Client: The target is a TPR repeat protein from Moraxellaceae, possibly just one domain of it.

Target sequence: MTFPNTSIIRKSTIFLAAAMLSFSAMAADFDQTQRLANQGDVDSQFNLGLMYSQGEGVRQDYSKARQWYEKAANQGSAEAQANLGYIYQYGEGVRQDYAKAREWYTKSANQGIAEAQFNLGVMYSQGEGVRQNRAIAKEWFGKACDNGDQGGCDNYRMLNQR

Starting minibinder: MTDEEVIAEHQAEVAEKEAQMKEIREQIAEVENSPGAGTPEGYKEARRLKTALAKKSAQVFLLNEDIAERKARL

Predicted starting complex, target first:
Amino acid sequence: MTFPNTSIIRKSTIFLAAAMLSFSAMAADFDQTQRLANQGDVDSQFNLGLMYSQGEGVRQDYSKARQWYEKAANQGSAEAQANLGYIYQYGEGVRQDYAKAREWYTKSANQGIAEAQFNLGVMYSQGEGVRQNRAIAKEWFGKACDNGDQGGCDNYRMLNQR
Amino acid sequence: MTDEEVIAEHQAEVAEKEAQMKEIREQIAEVENSPGAGTPEGYKEARRLKTALAKKSAQVFLLNEDIAERKARL
């Protein structure tokens, strides 16, 4: 075999083997996550929602993502509650619904999720799904800031300078 | 600073932020209409951009509320 043909064959064989191992590991990870989620494990329910939202290890499916997030959120997952807030705020695979977004963000924000606190502040500042209220927005931005959300810090400072 | 000086400063800041928001909206559309939209990388980028847009949108709204309030007392 000549040098160019031998080198290409060996590299192609190694690449195929690596791709097959990666696919196999990804399929096993999804199967294990799904099994645990079906058994009620809250972290696995949240992770399965993420996989469907992002198309990671499974074809992207916003409807299934939402259903798994709802299961996790109803078990108290603050991260799933925040993601449901996002889903309804932007209409990701559902009709946009600011009232539902606010309800989910409020649950998540009360558990200290900075992103949810920030987005709740945004909703109160602009009257999205709630009567506009700058005082409530300022409180939520302040909490988001305290929990490390820089957007919360910036908007709190802006409101506090008034 | 006087109310008039704050209003002028806020109006300039609003114009700058609105230009940035327009660029971000264009970037969101580009990501969401690309072949990579259904991948983890595409999803994460669109979400990052939407978060950045929400931050600026809230800031513009708050600046405009302050402008209106100050104008009302002039």

Consultant: Every structure here is a model, and every verdict on binding is computed rather than measured.

Client: Does G38R with E69M give the binder better affinity than the starting design has?

Consultant: No, predicted affinity is far poorer. The binder's E69, on its second helix, forms salt bridges with target R134 and R162, while methionine finds no steady partner. Loop position 38 only grazes target Q54, G55 and Q60 as either glycine or arginine. The lost charge pairing is the likelier cause, although the mutations arrive together.

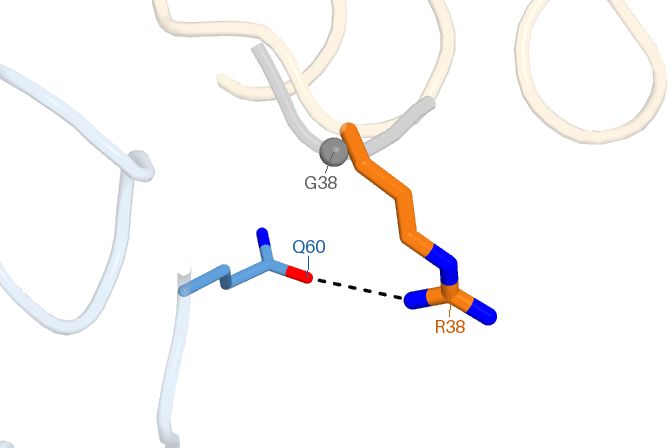
G38R near target Q60, with the old side chain gray, the new one orange and target residues blue. Throughout, dashed lines are the polar contacts of just the one model drawn; only those that persist from model to model count as bonds in the text.

Client: Does S57N with E65K weaken or strengthen binding?

Consultant: It greatly weakens predicted binding. Both sit on the second helix. Binder S57 loses its hydrogen bond to target Q126, and E65 loses its salt bridge to target R134. Lysine brings a positive charge toward that arginine, which is plausibly unfavorable. Binder K55 also switches from target D154 to D149, so the blame is hard to place. The starting sequence remains the working design.

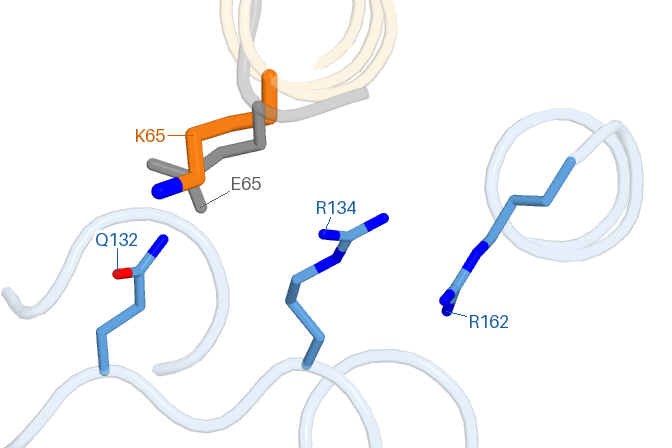
E65K with target Q132, R134 and R162.

Client: Can K55R with L63R be regarded as beneficial for engaging the target?

Consultant: Yes, it is predicted to be beneficial. Binder R55 lies against target F118, as the lysine does, but pairs with D149 instead of D154. Arginine's flat, charged tip may suit an aromatic ring with an acid nearby. At binder position 63, both leucine and arginine rest on target M158. Binder L62 gains contact with target N155, while polar links to target E115, Q126 and N155 disappear. Neither mutation can take sole credit, and both enter the working design.

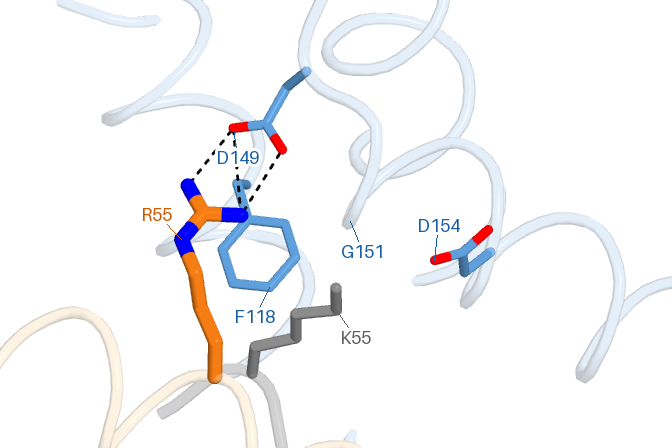
K55R with target F118, D149, G151 and D154.

Client: Would D66N hurt the binder's grip?

Consultant: No, the model expects it to improve. Binder D66 makes a salt bridge with target R162, whereas asparagine only brushes M158, Q161 and R162. Elsewhere, binder Q59 regains a hydrogen bond to target N155, and binder R70 gains one to the backbone of target Q161. With binder E65 and E69 close by, another acid may be surplus, though the contacts don't fully explain the gain. D66N is carried forward.

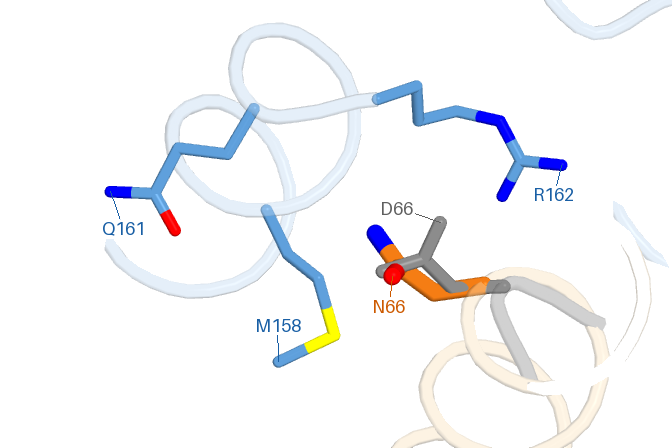
D66N with target M158, Q161 and R162.

Client: Up, down or flat: binding after A54Y?

Consultant: Up, by prediction. The binder's alanine, midway along the second helix, hardly reaches target Y90. Tyrosine settles against target Q89, N119, V122 and E128, and hydrogen-bonds to E128. Its ring probably fills space that alanine leaves empty, with the hydroxyl suiting the polar rim. Binder H10 also comes to touch target M158, while binder Q59 loses its hydrogen bond again. The working design takes on A54Y.

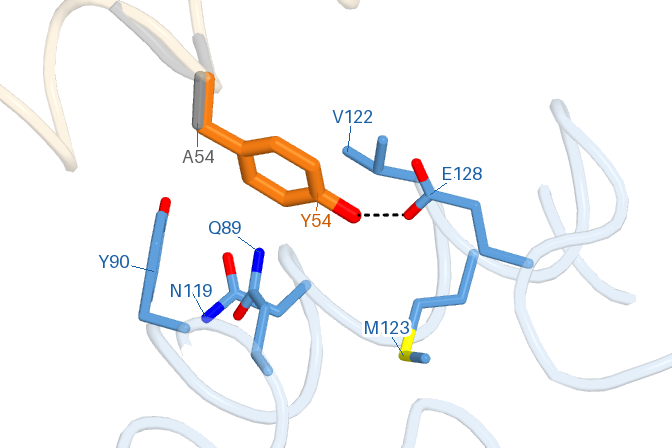
A54Y with target Q89, Y90, N119, V122, M123 and E128.

Client: How would you categorise H10L with L62F: affinity-enhancing, affinity-reducing or affinity-neutral?

Consultant: Affinity-reducing, in the model. Binder H10, on the first helix, leans on target M158, and leucine gives that up. Binder L62 nestles among target N155, M158 and L159; phenylalanine keeps these and also reaches S125 and F141. Yet binder R63 loses target M158, and binder R70 loses target Q161. The larger ring may nudge the helix end away, but its effect can't be separated from that of H10L.

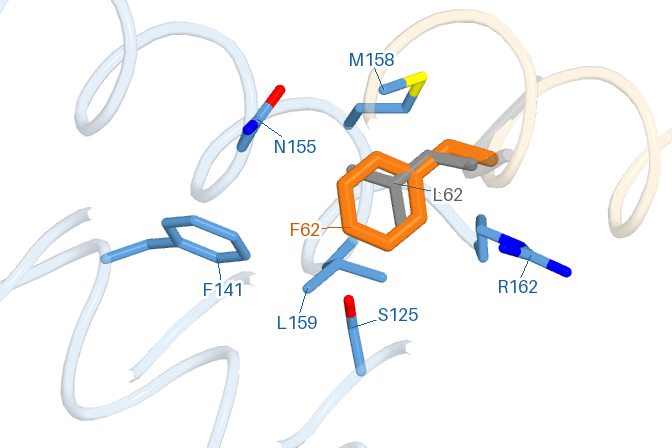
L62F with target S125, F141, N155, M158, L159 and R162.

Client: Does H10D with Y54A give better affinity than the working design has?

Consultant: No, computed affinity is much poorer. Returning binder position 54 to alanine removes the ring's packing and its hydrogen bond to target E128. Aspartate at binder position 10 loses target M158, and binder R70 lets go of target Q161. A restored salt bridge from binder R47 to target E115 doesn't compensate. Since A54Y helps on its own, its reversal probably explains part of the drop, and H10D may add to it.

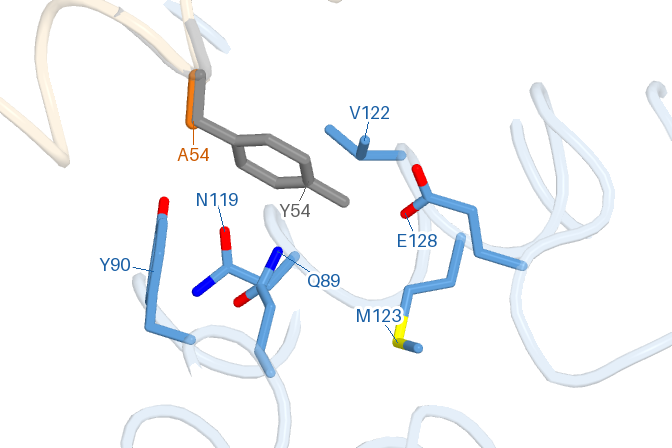
Y54A with target Q89, Y90, N119, V122, M123 and E128.

Client: Does R63V strengthen binding or weaken it?

Consultant: Neither; predicted binding is steady. The binder's arginine lies along target M158, which the shorter valine scarcely reaches. Binder H10 also leaves that methionine and binder R70 loses its backbone hydrogen bond, while binder E65 moves against target R162. These lost contacts seem dispensable, which hints that K55R matters more than L63R in the earlier pair. The working design keeps R63.

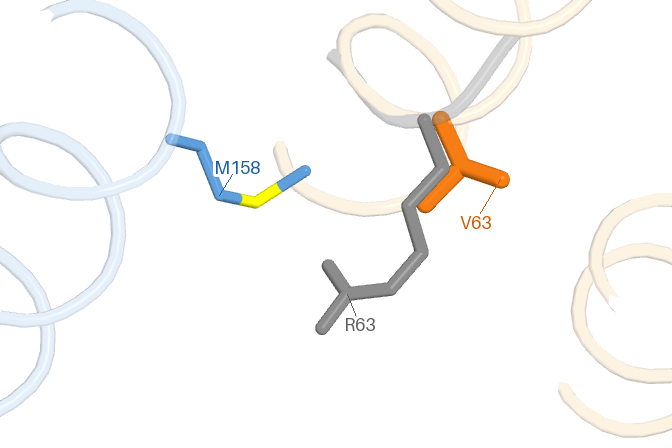
R63V beside target M158.

Client: Can K44Q be counted as beneficial?

Consultant: No, it is predicted to be inconsequential. Binder K44, early in the second helix, rests against target Q54. Glutamine keeps that contact and adds a hydrogen bond. Such a bond may do little more than replace one to water, so K44 stays.

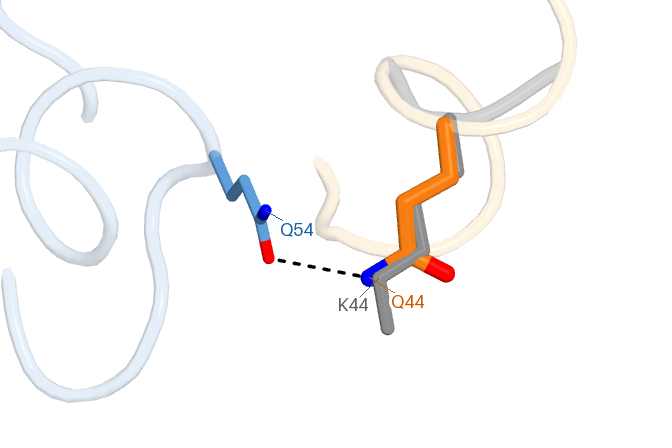
K44Q beside target Q54.

Client: Would the F61M variant loosen the binder's hold?

Consultant: No, modelled binding should hold steady. Binder F61 covers target S125 and Q126, while methionine retains only Q126, and binder E65 loses a hydrogen bond to target Q132. A flexible nonpolar side chain seems to serve as well as a ring here. The mutation isn't adopted.

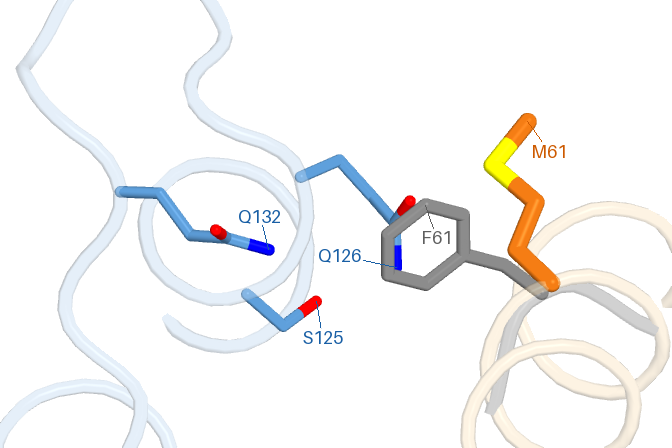
F61M with target S125, Q126 and Q132.

Client: Is binding up, down or flat after Y43H with A58V?

Consultant: Sharply down, by prediction. Binder Y43 sits among target S53, Q54, Y62 and E92, hydrogen-bonding to E92. The shorter histidine keeps only Q54 of these and bonds to Q60 instead. Binder P40 loses target G55 and binder K50 loses target Y90, although binder Y54 gains a hydrogen bond to target Q89. At binder position 58, valine meets target V122 just as alanine does. Losing the tyrosine could unseat that end of the helix, but valine's branched bulk could also contribute.

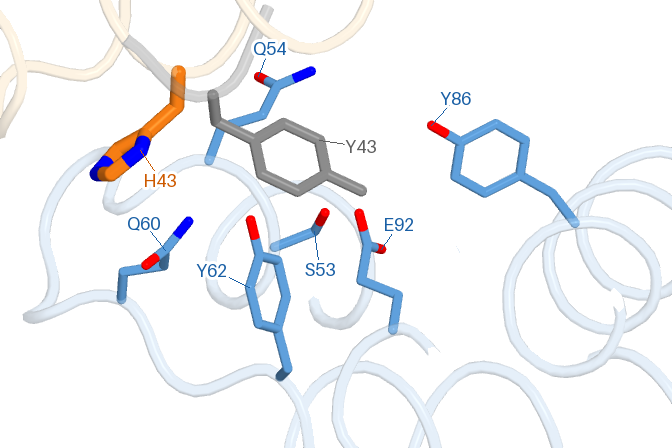
Y43H with target S53, Q54, Q60, Y62, Y86 and E92.

Client: Which category fits T39S: enhancing, reducing or neutral?

Consultant: It is computed to be affinity-neutral. Binder T39 lies in the loop before the second helix and only skims target Q54. Serine does the same, so threonine's methyl group appears to contribute little.

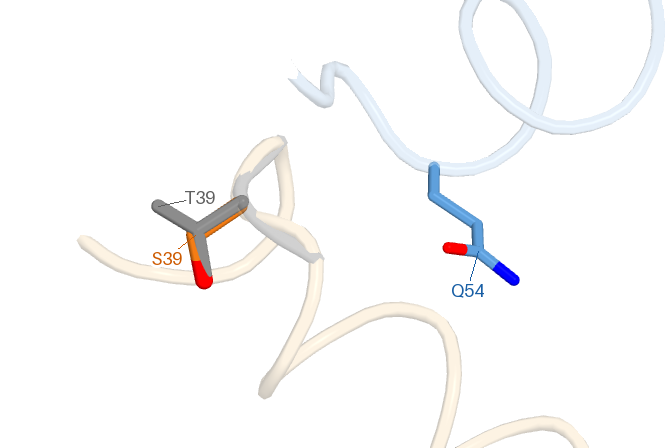
T39S near target Q54.

Client: Does T39A give better affinity than the working design?

Consultant: No, predicted affinity is about equal. Alanine makes the same glancing contact with target Q54, suggesting that the hydroxyl is unnecessary too. The working design retains T39.

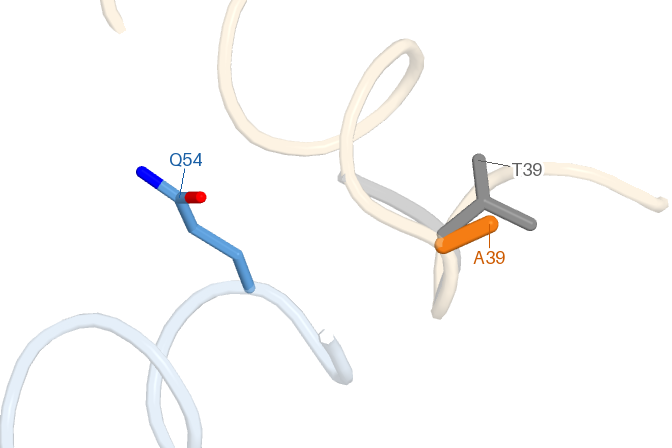
T39A near target Q54.

Client: Does R55L weaken or strengthen binding?

Consultant: It severely weakens predicted binding. Binder R55 combines packing against target F118 with a salt bridge to target D149. Leucine is shorter and cannot pair with an acid. The model finds no reliable placement for this variant, so its contacts are unknown, but the result suggests that this position needs reach and positive charge.

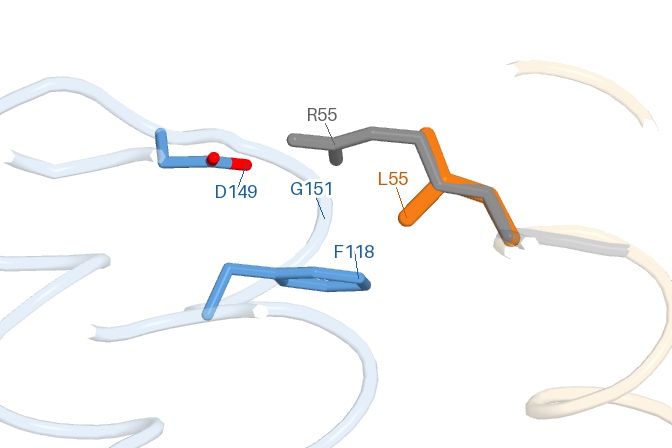
R55L, laid onto the earlier design's pose, with target F118, D149 and G151.

Client: Is A58N with E69M beneficial for engaging the target?

Consultant: No, it is predicted to be strongly detrimental. Asparagine at binder position 58 keeps alanine's contact with target V122 and adds hydrogen bonds to S125, Q126 and N155. Methionine at binder position 69 still touches target R162 but loses the salt bridge. Both variants containing E69M fare badly, as do both that enlarge A58. Lost charge pairing, crowding or both could outweigh the new bonds.

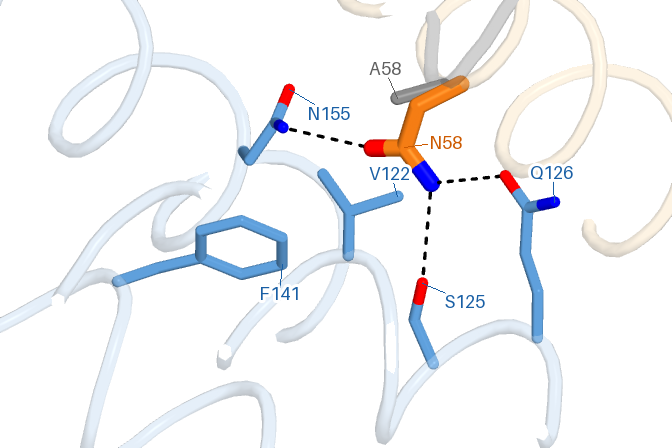
A58N with target V122, S125, Q126, F141 and N155.

Client: Would K44L hurt the binder's grip?

Consultant: No, binding is expected to hold steady. Leucine rests against target Q54 much as lysine and glutamine do, so neither charge nor hydrogen bonding seems important at binder position 44. The working design is unchanged.

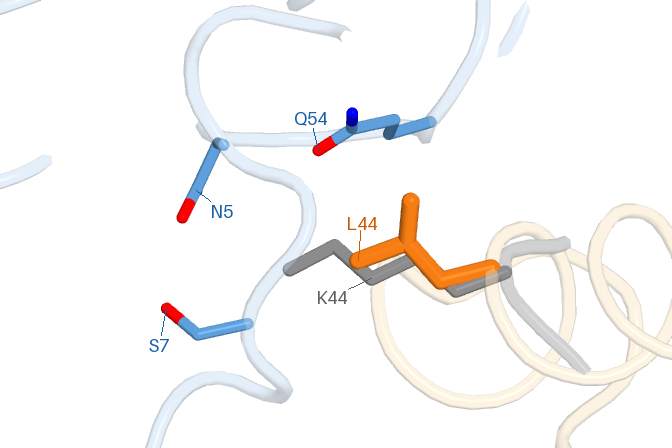
K44L with target N5, S7 and Q54.

Client: Which design comes out best overall?

Consultant: The one carrying A54Y, K55R, L63R and D66N. Its predicted binding is far better than the starting design's, and its interface is modelled with confidence.

Final sequence: MTDEEVIAEHQAEVAEKEAQMKEIREQIAEVENSPGAGTPEGYKEARRLKTALYRKSAQVFLRNENIAERKARL

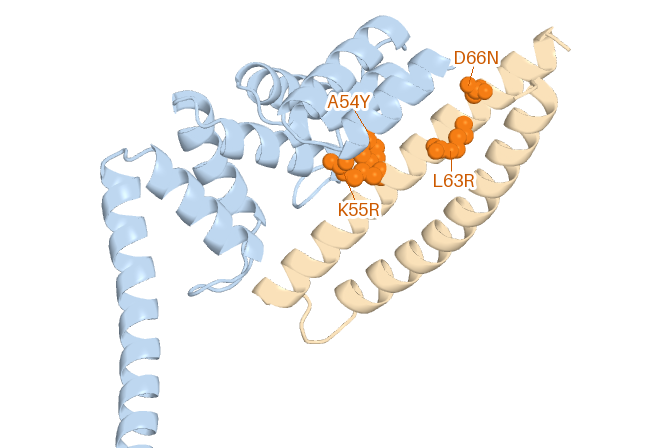
The final complex, with the target pale blue, the binder pale orange and side chains that differ from the start as orange spheres.

Client: What does this target want from a binder?

Consultant: The predictions favor a long helix with a tyrosine at 54, reaching target V122 and E128, and an arginine at 55, meeting target F118 and D149. They also favor neutral asparagine over aspartate at 66. Single mutations support these choices.

Paired mutations give less certain support for keeping the binder's Y43 by target Y62 and E92, a small alanine at 58 against target V122, leucine at 62 by target M158 and L159, and glutamates at 65 and 69 facing target R134 and R162. Binder R47 and K50 meet target Y86 and Y90 but are never varied. Binder positions 39, 44, 61 and 63 tolerate the replacements tried.

The predictions argue against leucine at 55 and alanine at 54 and, more tentatively, against shortening 43, enlarging 58 or 62, or removing the acids at 65 and 69. An added hydrogen bond does not by itself mean better predicted binding.